Student: The target is the SAND domain of interferon-induced protein 75 from Mus caroli.

Target sequence: NDAVDFLSPTFPVTCGKANGTLFQEKLKQGVSKKCIQNEAGDWLTVKEFLNEGRRATSKDWKKAIRCNGETLRQLEQKGLLF

Starting antibody Fv, numbered sequentially along each chain: VH: QVQLQESGPGLVKPSETLSLTCTVSGFSASNYGVHWVRQAPGKGLEWLGVIFVGLGTKYNTPFTSRLTISVDTSKNQFSLKLSSVTAADTAVYYCARAEALALAHWGQGTLVTVSS VL: EIVLTQSPDFQSVTPKEKVTITCRASQSVFTSLHWYQQKPDQSPKLLIKHASTLESGIPSRFSGSGSGTDFTLTINSLEAEDAATYYCQQSYRSPWTFGQGTKLEIK

The two are predicted to dock like this:
């Protein structure tokens, strides 16, 4: 089953060409917390991940970061994001 | 304003398929997932699964071979089919909608009795 | 599968007393633990979400605490209408699971 598990505590995420894994319980602690682990194993905040994806000026990070083709905004609207 | 209501036959014969509908209002079925939960008489709550339009379904492990959850967005309706039922499937069946991963909205539930 | 074990299974309580119900998870669910109240012949009603956040419209005598594996629901001054069965539920990992329930009765 290659489908992303949308009930998982972690989501594979992208921003532009950047890839990482979002840890929902870390994000739950605050948007300024290190909550995304990139492919190199570094722990990043949302803003730092946007910088890696060259979207540092995005006004809405939930629209700039995607999981399996859907934006985080779309996942939030479906009740899947804290 | 958010409302969910289950409907379907109250009696199903063993070995047949239990079929239920959850009609929703106050939100679009295309925008939110709906969970199904059941409760056998005098027993606790058991999560059955969820469907999200465009994202797919998740089923609780013991039900993966018998359970189908679907949605008809044009009718704002979700459906549950559970095949090959036995008396152990007698329960009140609920549909529910989560907000931020908590089941905030529940239907009234509908009792389904499996008996010959 | 994450098993949630509640304690006690049943408690007969006097109005105005403080009631404590516990829920223990078989592995950490962090704060993705919710509490529901269910009265006879009614659907469950969300009381506390994410361990400690009171749902809108729920009386302030209800509170929740805990993280990781150990969680507590507290009713600070029990009222007659609080006679019900209480369930904890985790949403950290599929399949979502419920505790077995704690039934409260009024003495």
């Amino acid at each position: 089953n290659d489908a992303v598990d949308f009930l998982s505590p972690t989501f594979p995420v992208t921003c532009g060409k950047a890839n990482g894994t979002l840890f929902q319980e870390k994000l739950k602690q605050g948007v300024s917390k290190k909550c995304i682990q990139n492919e190199a194993g570094d722990w990043l905040t949302v803003k730092e991940f946007l910088n890696e994806g060259r979207r540092a000026t995005s006004k809405d990070w939930k629209k700039a970061i995607r999981c399996n083709g859907e934006t985080l905004r779309q996942l939030e609207q479906k009740g899947l994001l804290f | 304003q958010v409302q969910l209501q289950e409907s379907g036959p109250g009696l199903v014969k063993p070995s047949e398929t239990l079929s239920l509908t959850c009609t929703v209002s106050g939100f679009s079925a295309s925008n939110y997932g709906v969970h199904w939960v059941r409760q056998a008489p005098g027993k606790g709550l058991e999560w059955l699964g969820v469907i999200f339009v465009g994202l797919g379904t998740k089923y609780n492990t013991p039900f993966t071979s018998r359970l189908t959850i679907s949605v008809d967005t044009s009718k704002n309706q979700f459906s549950l089919k559970l095949s090959s039922v036995t008396a152990a499937d007698t329960a009140v069946y609920y549909c529910a909608r989560a907000e931020a991963l908590a089941l905030a909205h529940w239907g009234q539930g509908t009792l389904v009795t499996v008996s010959s | 599968e994450i098993v949630l074990t509640q304690s006690p299974d049943f408690q007969s309580v006097t109005p105005k007393e403080k009631v404590t119900i516990t829920c223990r998870a078989s592995q950490s669910v962090f704060t993705s633990l919710h509490w529901y109240q269910q009265k006879p012949d009614q659907s469950p009603k969300l009381l506390i979400k994410h361990a400690s956040t009171l749902e809108s419209g729920i009386p302030s005598r209800f509170s929740g605490s805990g993280s990781g594996t150990d969680f507590t629901l507290t009713i600070n001054s029990l009222e007659a209408e609080d006679a019900a069965t209480y369930y904890c539920q985790q949403s950290y990992r599929s399949p979502w699971t419920f505790g077995q329930g704690t039934k409260l009765e009024i003495k």

Tutor: Every structure and outcome here is a computed prediction, with no experiment to confirm it.

Student: How do you rate VL Phe30Lys with VL Tyr92Ile: helpful, harmful or neutral?

Tutor: Very harmful, by prediction. Originally both rings rest against target Glu25, and VL Tyr92 also meets target Pro9. The variant cannot be placed reliably on the target. Losing that aromatic packing may be why, though neither edit can be singled out. The starting sequence remains the working design.

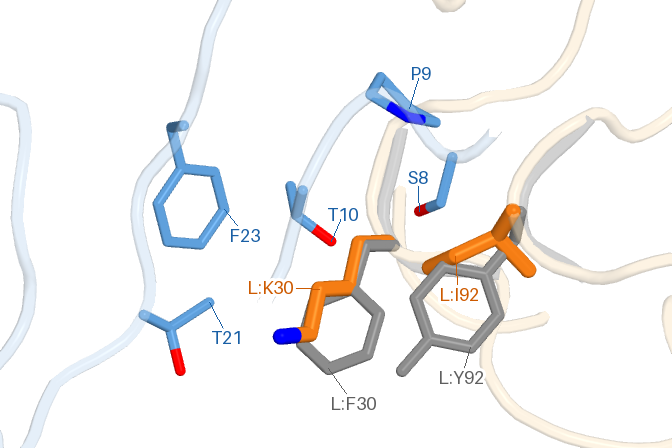
VL Tyr92Ile and Phe30Lys are shown near target Pro9, Thr21 and Phe23, with the old binder laid onto the new pose, old side chains gray, new ones orange and target residues blue. Each close-up shows one of several predicted models, with close polar atoms joined by dashes; the description keeps to bonds found in a majority of the models.

Student: Is the VH Val34Ala variant a poorer binder than the working design?

Tutor: No, it is predicted to bind slightly better, and the edit is kept. Neither valine nor alanine at this CDR-H1 position holds a lasting contact with the target, so the contacts don't explain the gain.

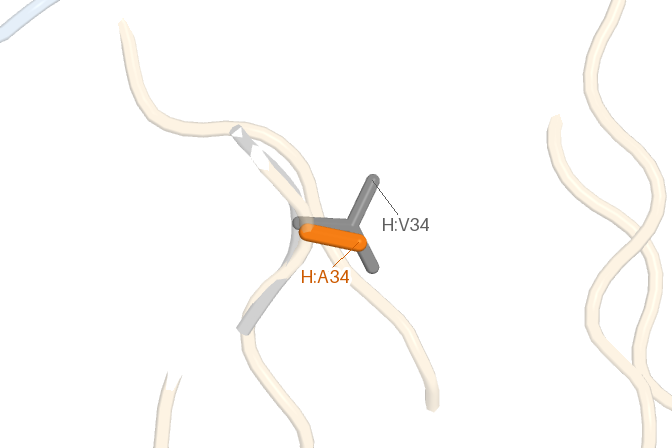
VH Val34Ala is shown, with no target residue near enough to draw.

Student: Does a variant with VH Tyr32His, VH Ala100Ser and VL Ser94Gly bind better or worse?

Tutor: Better; predicted binding improves, and all three edits carry forward. VH Tyr32 lies against target Gln77 and Lys78, whereas histidine keeps the Gln77 contact and hydrogen-bonds to its backbone. In CDR-H3, VH Ser100 only grazes target Phe82, where alanine packs. In CDR-L3, VL Gly94 trades packing on target Leu7 for a hydrogen bond between their backbones, perhaps because glycine's flexibility lets the main chains align. The new bonds may account for the gain, but no edit is isolated.

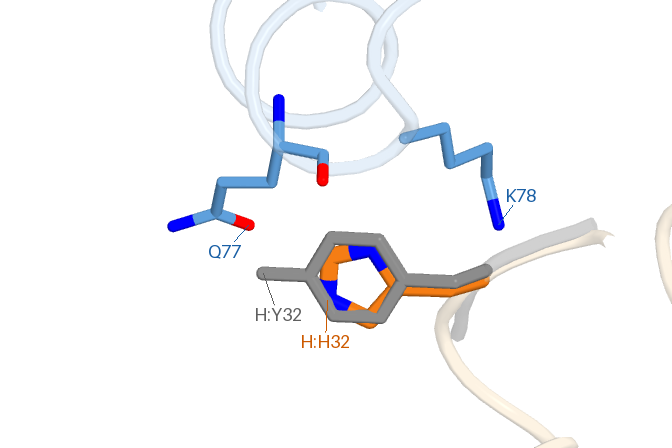
VH Tyr32His is shown with target Gln77 and Lys78.

Student: Is the variant with VH Asn31Asp, VH Leu101Lys and VL Val29Ile a stronger binder?

Tutor: No, it is predicted to be equivalent, so the working design stands. Before and after, VH position 31 only brushes target Lys78, as VL position 29 does target Glu25. VH Lys101 retains leucine's backbone bond to target Gly79 and its packing on Leu80. It adds a hydrogen bond to target Gln24, with no net benefit in this combination.

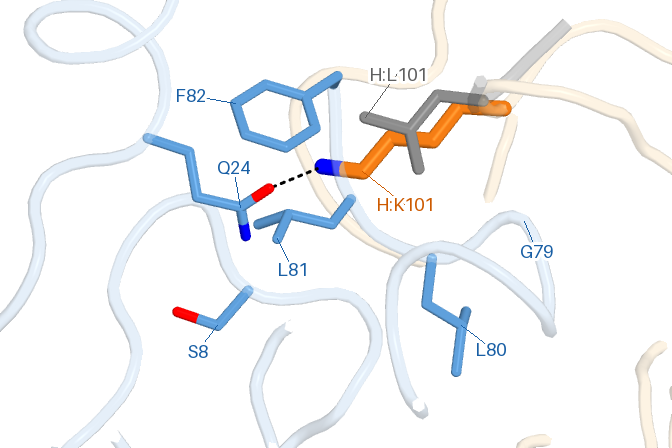
VH Leu101Lys is shown with target Gln24, Gly79 and Leu80.

Student: Say whether combining VH Leu101Phe, VL Ser32Tyr and VL Gly94Met raises binding.

Tutor: It doesn't; it lowers predicted binding sharply, and the edits are dropped. In the working design, these positions hydrogen-bond to the target: VH Leu101 to Gly79, VL Ser32 to Glu25 and Lys28, and VL Gly94 to Leu7. All three replacements are bulkier, so crowding is plausible, but there is no dependable bound structure to check.

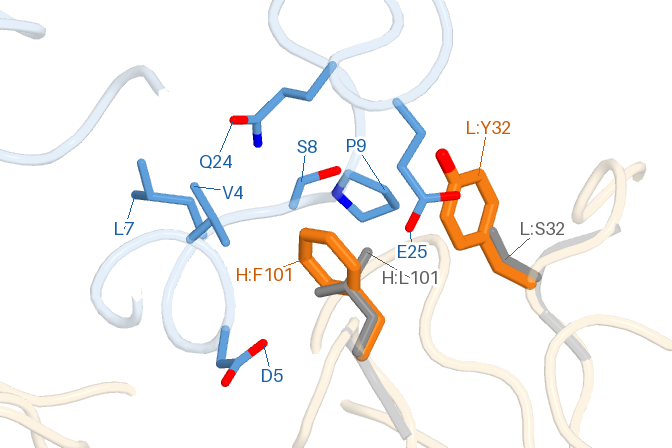
VH Leu101Phe and VL Ser32Tyr are shown near target Leu7, Gln24 and Glu25, with the old binder laid onto the new pose.

Student: What is the expected effect of VH Leu101Lys alone?

Tutor: Essentially none, and leucine stays. The backbone bond to target Gly79 and the packing on Leu80 both survive. That bond needs no particular side chain, and lysine's long hydrocarbon stem can probably stand in for leucine.

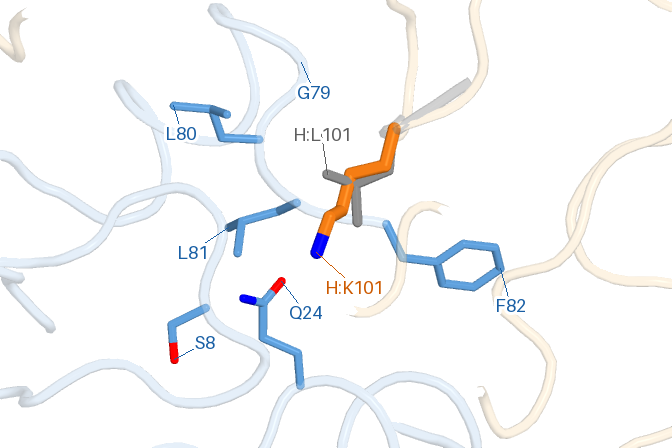
VH Leu101Lys is shown beside target Gly79, Leu80 and Phe82.

Student: Do VH Ala98His, VL Tyr92Val and VL Gly94Phe together help, hurt or do nothing?

Tutor: They hurt predicted binding badly and are left behind. VH Ala98 sits at the fringe of target Lys78 and Gly79, while VL Tyr92 covers target Pro9 and Glu25, and VL Gly94 bonds to target Leu7. The variant finds no convincing fit. Removing one ring and putting two others at small positions could each contribute.

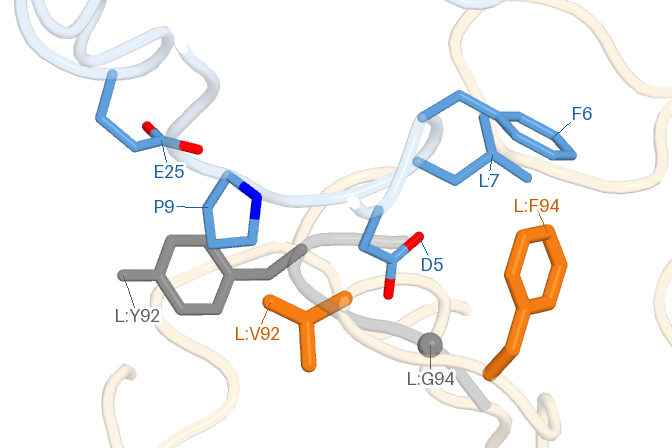
VL Tyr92Val and Gly94Phe are shown with target Leu7, Pro9 and Glu25.

Student: Is the variant with VH His32Gly, VL Ser32Arg and VL Tyr92Glu a poorer binder?

Tutor: Yes, far poorer in the prediction, so nothing is kept. VH Gly32 loses histidine's hold on target Gln77. VL Arg32 forms a salt bridge with target Glu25 but gives up serine's bond to Lys28, which also loses bonds to VL His50 and the VL Thr31 backbone. VL Glu92 still touches target Pro9, but no longer Glu25. One new salt bridge apparently cannot repay these losses.

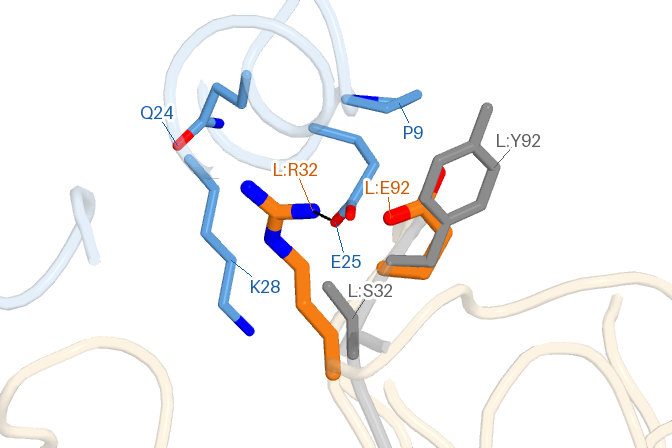
VL Tyr92Glu and Ser32Arg are shown with target Pro9, Gln24, Glu25 and Lys28.

Student: Suppose I order VL Ser32Tyr by itself. Does it bind better or worse?

Tutor: Neither; predicted binding is about the same, and serine stays. Serine hydrogen-bonds to target Glu25 and Lys28. Tyrosine instead bonds to the backbones of target Gln24 and Glu25 and lies against both and Lys28, while VL Tyr92 loses its Glu25 contact, so the changes may cancel. This edit alone therefore doesn't explain the collapse seen alongside VH Leu101Phe and VL Gly94Met.

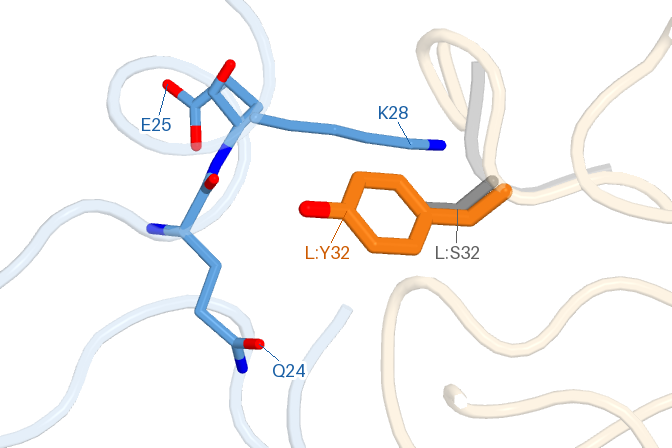
VL Ser32Tyr is shown with target Gln24, Glu25 and Lys28.

Student: Does VH His32Met with VH Lys58Arg make a stronger binder?

Tutor: Yes, stronger as modelled, and both join the working design. Methionine gives up the hydrogen bond to target Gln77 and only skims it. In CDR-H2, arginine preserves lysine's salt bridge with target Asp5 and its packing on Leu7, though not on Phe6. Nearby, the VH Val53 backbone gains a bond to target Lys78. The loops may settle more favorably, but the edited residues' own contacts don't explain the gain.

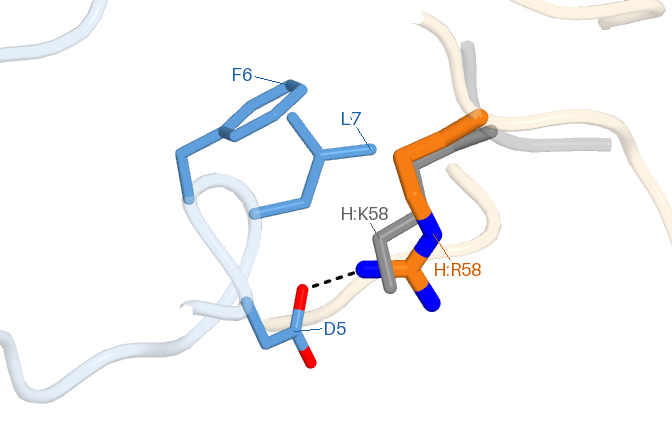
VH Lys58Arg is shown with target Asp5, Phe6 and Leu7.

Student: Does VH Leu55Phe raise binding?

Tutor: It doesn't; computed binding slips slightly, so leucine remains. Leucine nestles against target Phe6, Glu70 and Lys78, and phenylalanine keeps those and reaches Leu75 too. The contacts give no clear reason for the dip; touching more residues need not mean fitting better.

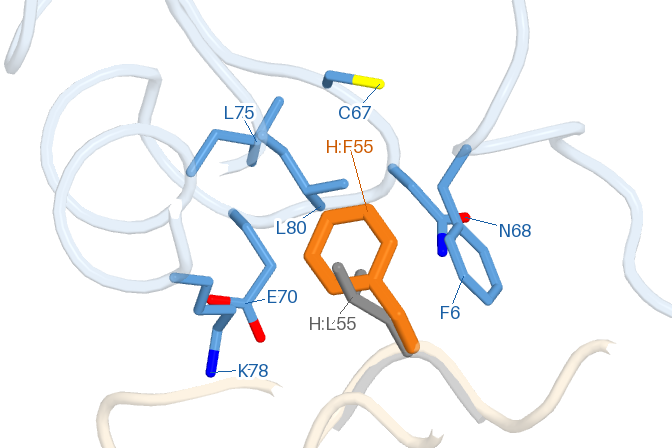
VH Leu55Phe is shown with target Phe6, Glu70, Leu75 and Lys78.

Student: What effect should I expect from VL Tyr92Asp?

Tutor: It is expected to diminish binding, and tyrosine is retained. The ring's packing on target Pro9 and Glu25 disappears, and aspartate puts a negative charge beside the negative Glu25. Lost packing and repulsion probably both matter, consistent with the earlier variants that replace this tyrosine.

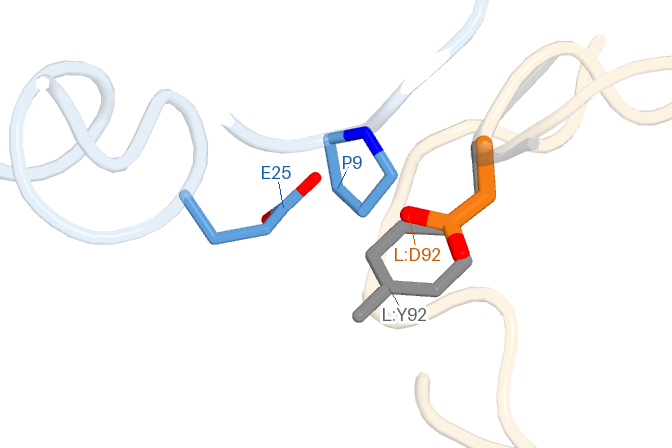
VL Tyr92Asp is shown with target Pro9 and Glu25.

Student: How does VH Glu99Gln rate?

Tutor: Neutral in the prediction, and it isn't adopted. Either residue makes only glancing contact with target Gly79, so this CDR-H3 charge seems to matter little.

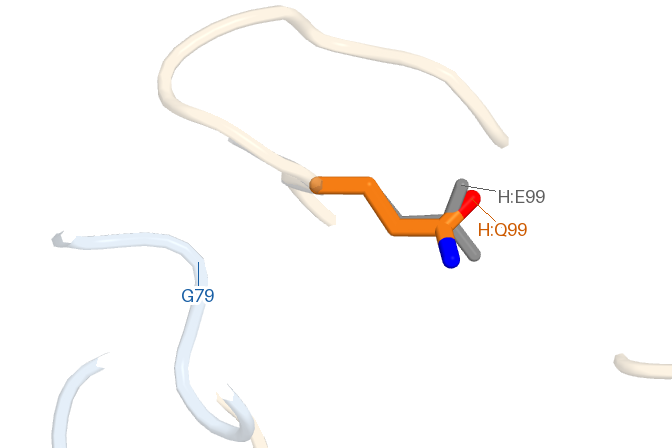
VH Glu99Gln is shown with target Gly79.

Student: Is the variant with VH Ser100Ala and VL Gly94Ser a poorer binder?

Tutor: Yes, it is modelled as poorer, so the working design holds. Both edits restore starting residues. In this background, serine and alanine at VH position 100 both pack against target Phe82, but VL Ser94 loses glycine's backbone bond to target Leu7 and merely leans on it. That makes VL position 94 the likelier cause, although the pair cannot prove it.

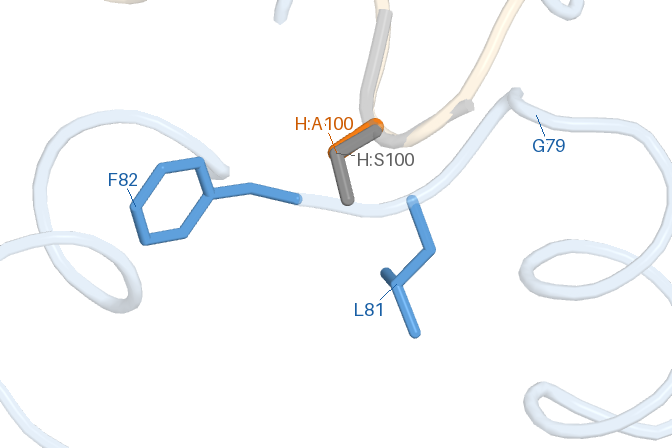
VH Ser100Ala is shown with target Gly79, Leu81 and Phe82.

Student: Would VL Glu55Gln bind better or worse?

Tutor: Neither; computed binding is about the same, and glutamate stays. This CDR-L2 position has no persistent target contact with either residue, which probably explains the indifference.

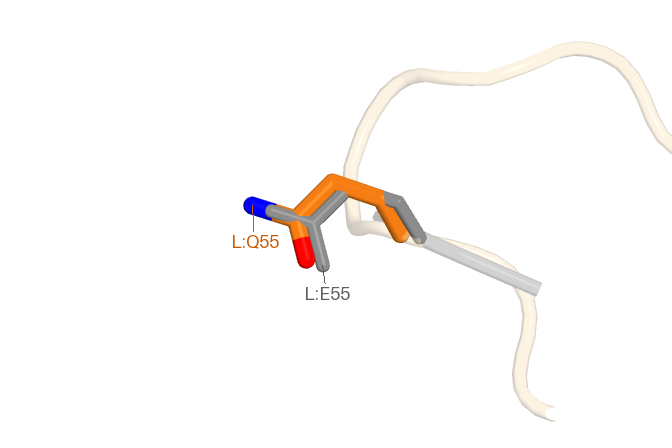
VL Glu55Gln is shown, with no target residue close enough to draw.

Student: Which design comes out best overall?

Tutor: The one carrying VH Tyr32Met, Val34Ala, Lys58Arg and Ala100Ser, plus VL Ser94Gly. It is predicted to bind far better than the start, with a confidently modelled interface.

Final design: VH: QVQLQESGPGLVKPSETLSLTCTVSGFSASNMGAHWVRQAPGKGLEWLGVIFVGLGTRYNTPFTSRLTISVDTSKNQFSLKLSSVTAADTAVYYCARAESLALAHWGQGTLVTVSS VL: EIVLTQSPDFQSVTPKEKVTITCRASQSVFTSLHWYQQKPDQSPKLLIKHASTLESGIPSRFSGSGSGTDFTLTINSLEAEDAATYYCQQSYRGPWTFGQGTKLEIK

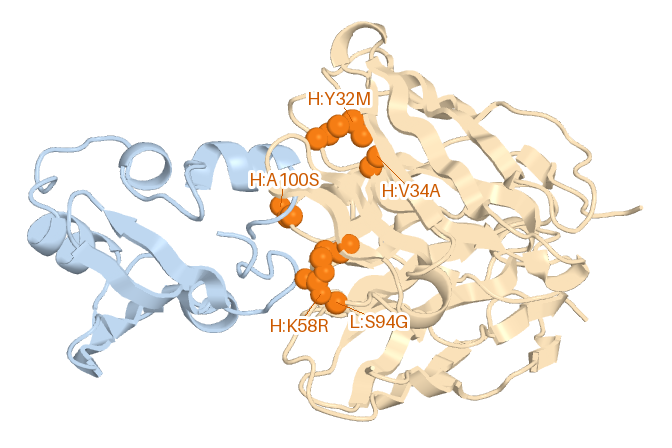
The whole final complex is shown with the target pale blue, the binder pale orange and side chains that differ from the start as orange spheres.

Student: So what does this target want from a binder?

Tutor: Around target Asp5 to Leu7, the predictions favor a positive side chain at VH position 58 for the salt bridge, VH Trp47 and VL Trp96 against Leu7, and glycine at VL position 94 for backbone pairing. Against target Phe6, leucine at VH position 55 is slightly preferred to phenylalanine.

Around target Pro9, Glu25 and Lys28, they favor aromatic packing from VL Tyr92, with VL Phe30 alongside, and hydrogen bonds from VL Thr31, Ser32 and His50. Tyrosine also serves at VL position 32.

Along target Lys78 to Phe82, they favor hydrophobic packing from VH Phe52 and a long side chain, leucine or lysine, at VH position 101, supported by backbone bonds from that position and VH Ser30 and Val53.

They argue against replacing VL Tyr92, with the clearest case being aspartate beside target Glu25. Bulk at VL position 94 and disruption of the bonds to target Lys28 also look best avoided, though those warnings rest on combined edits.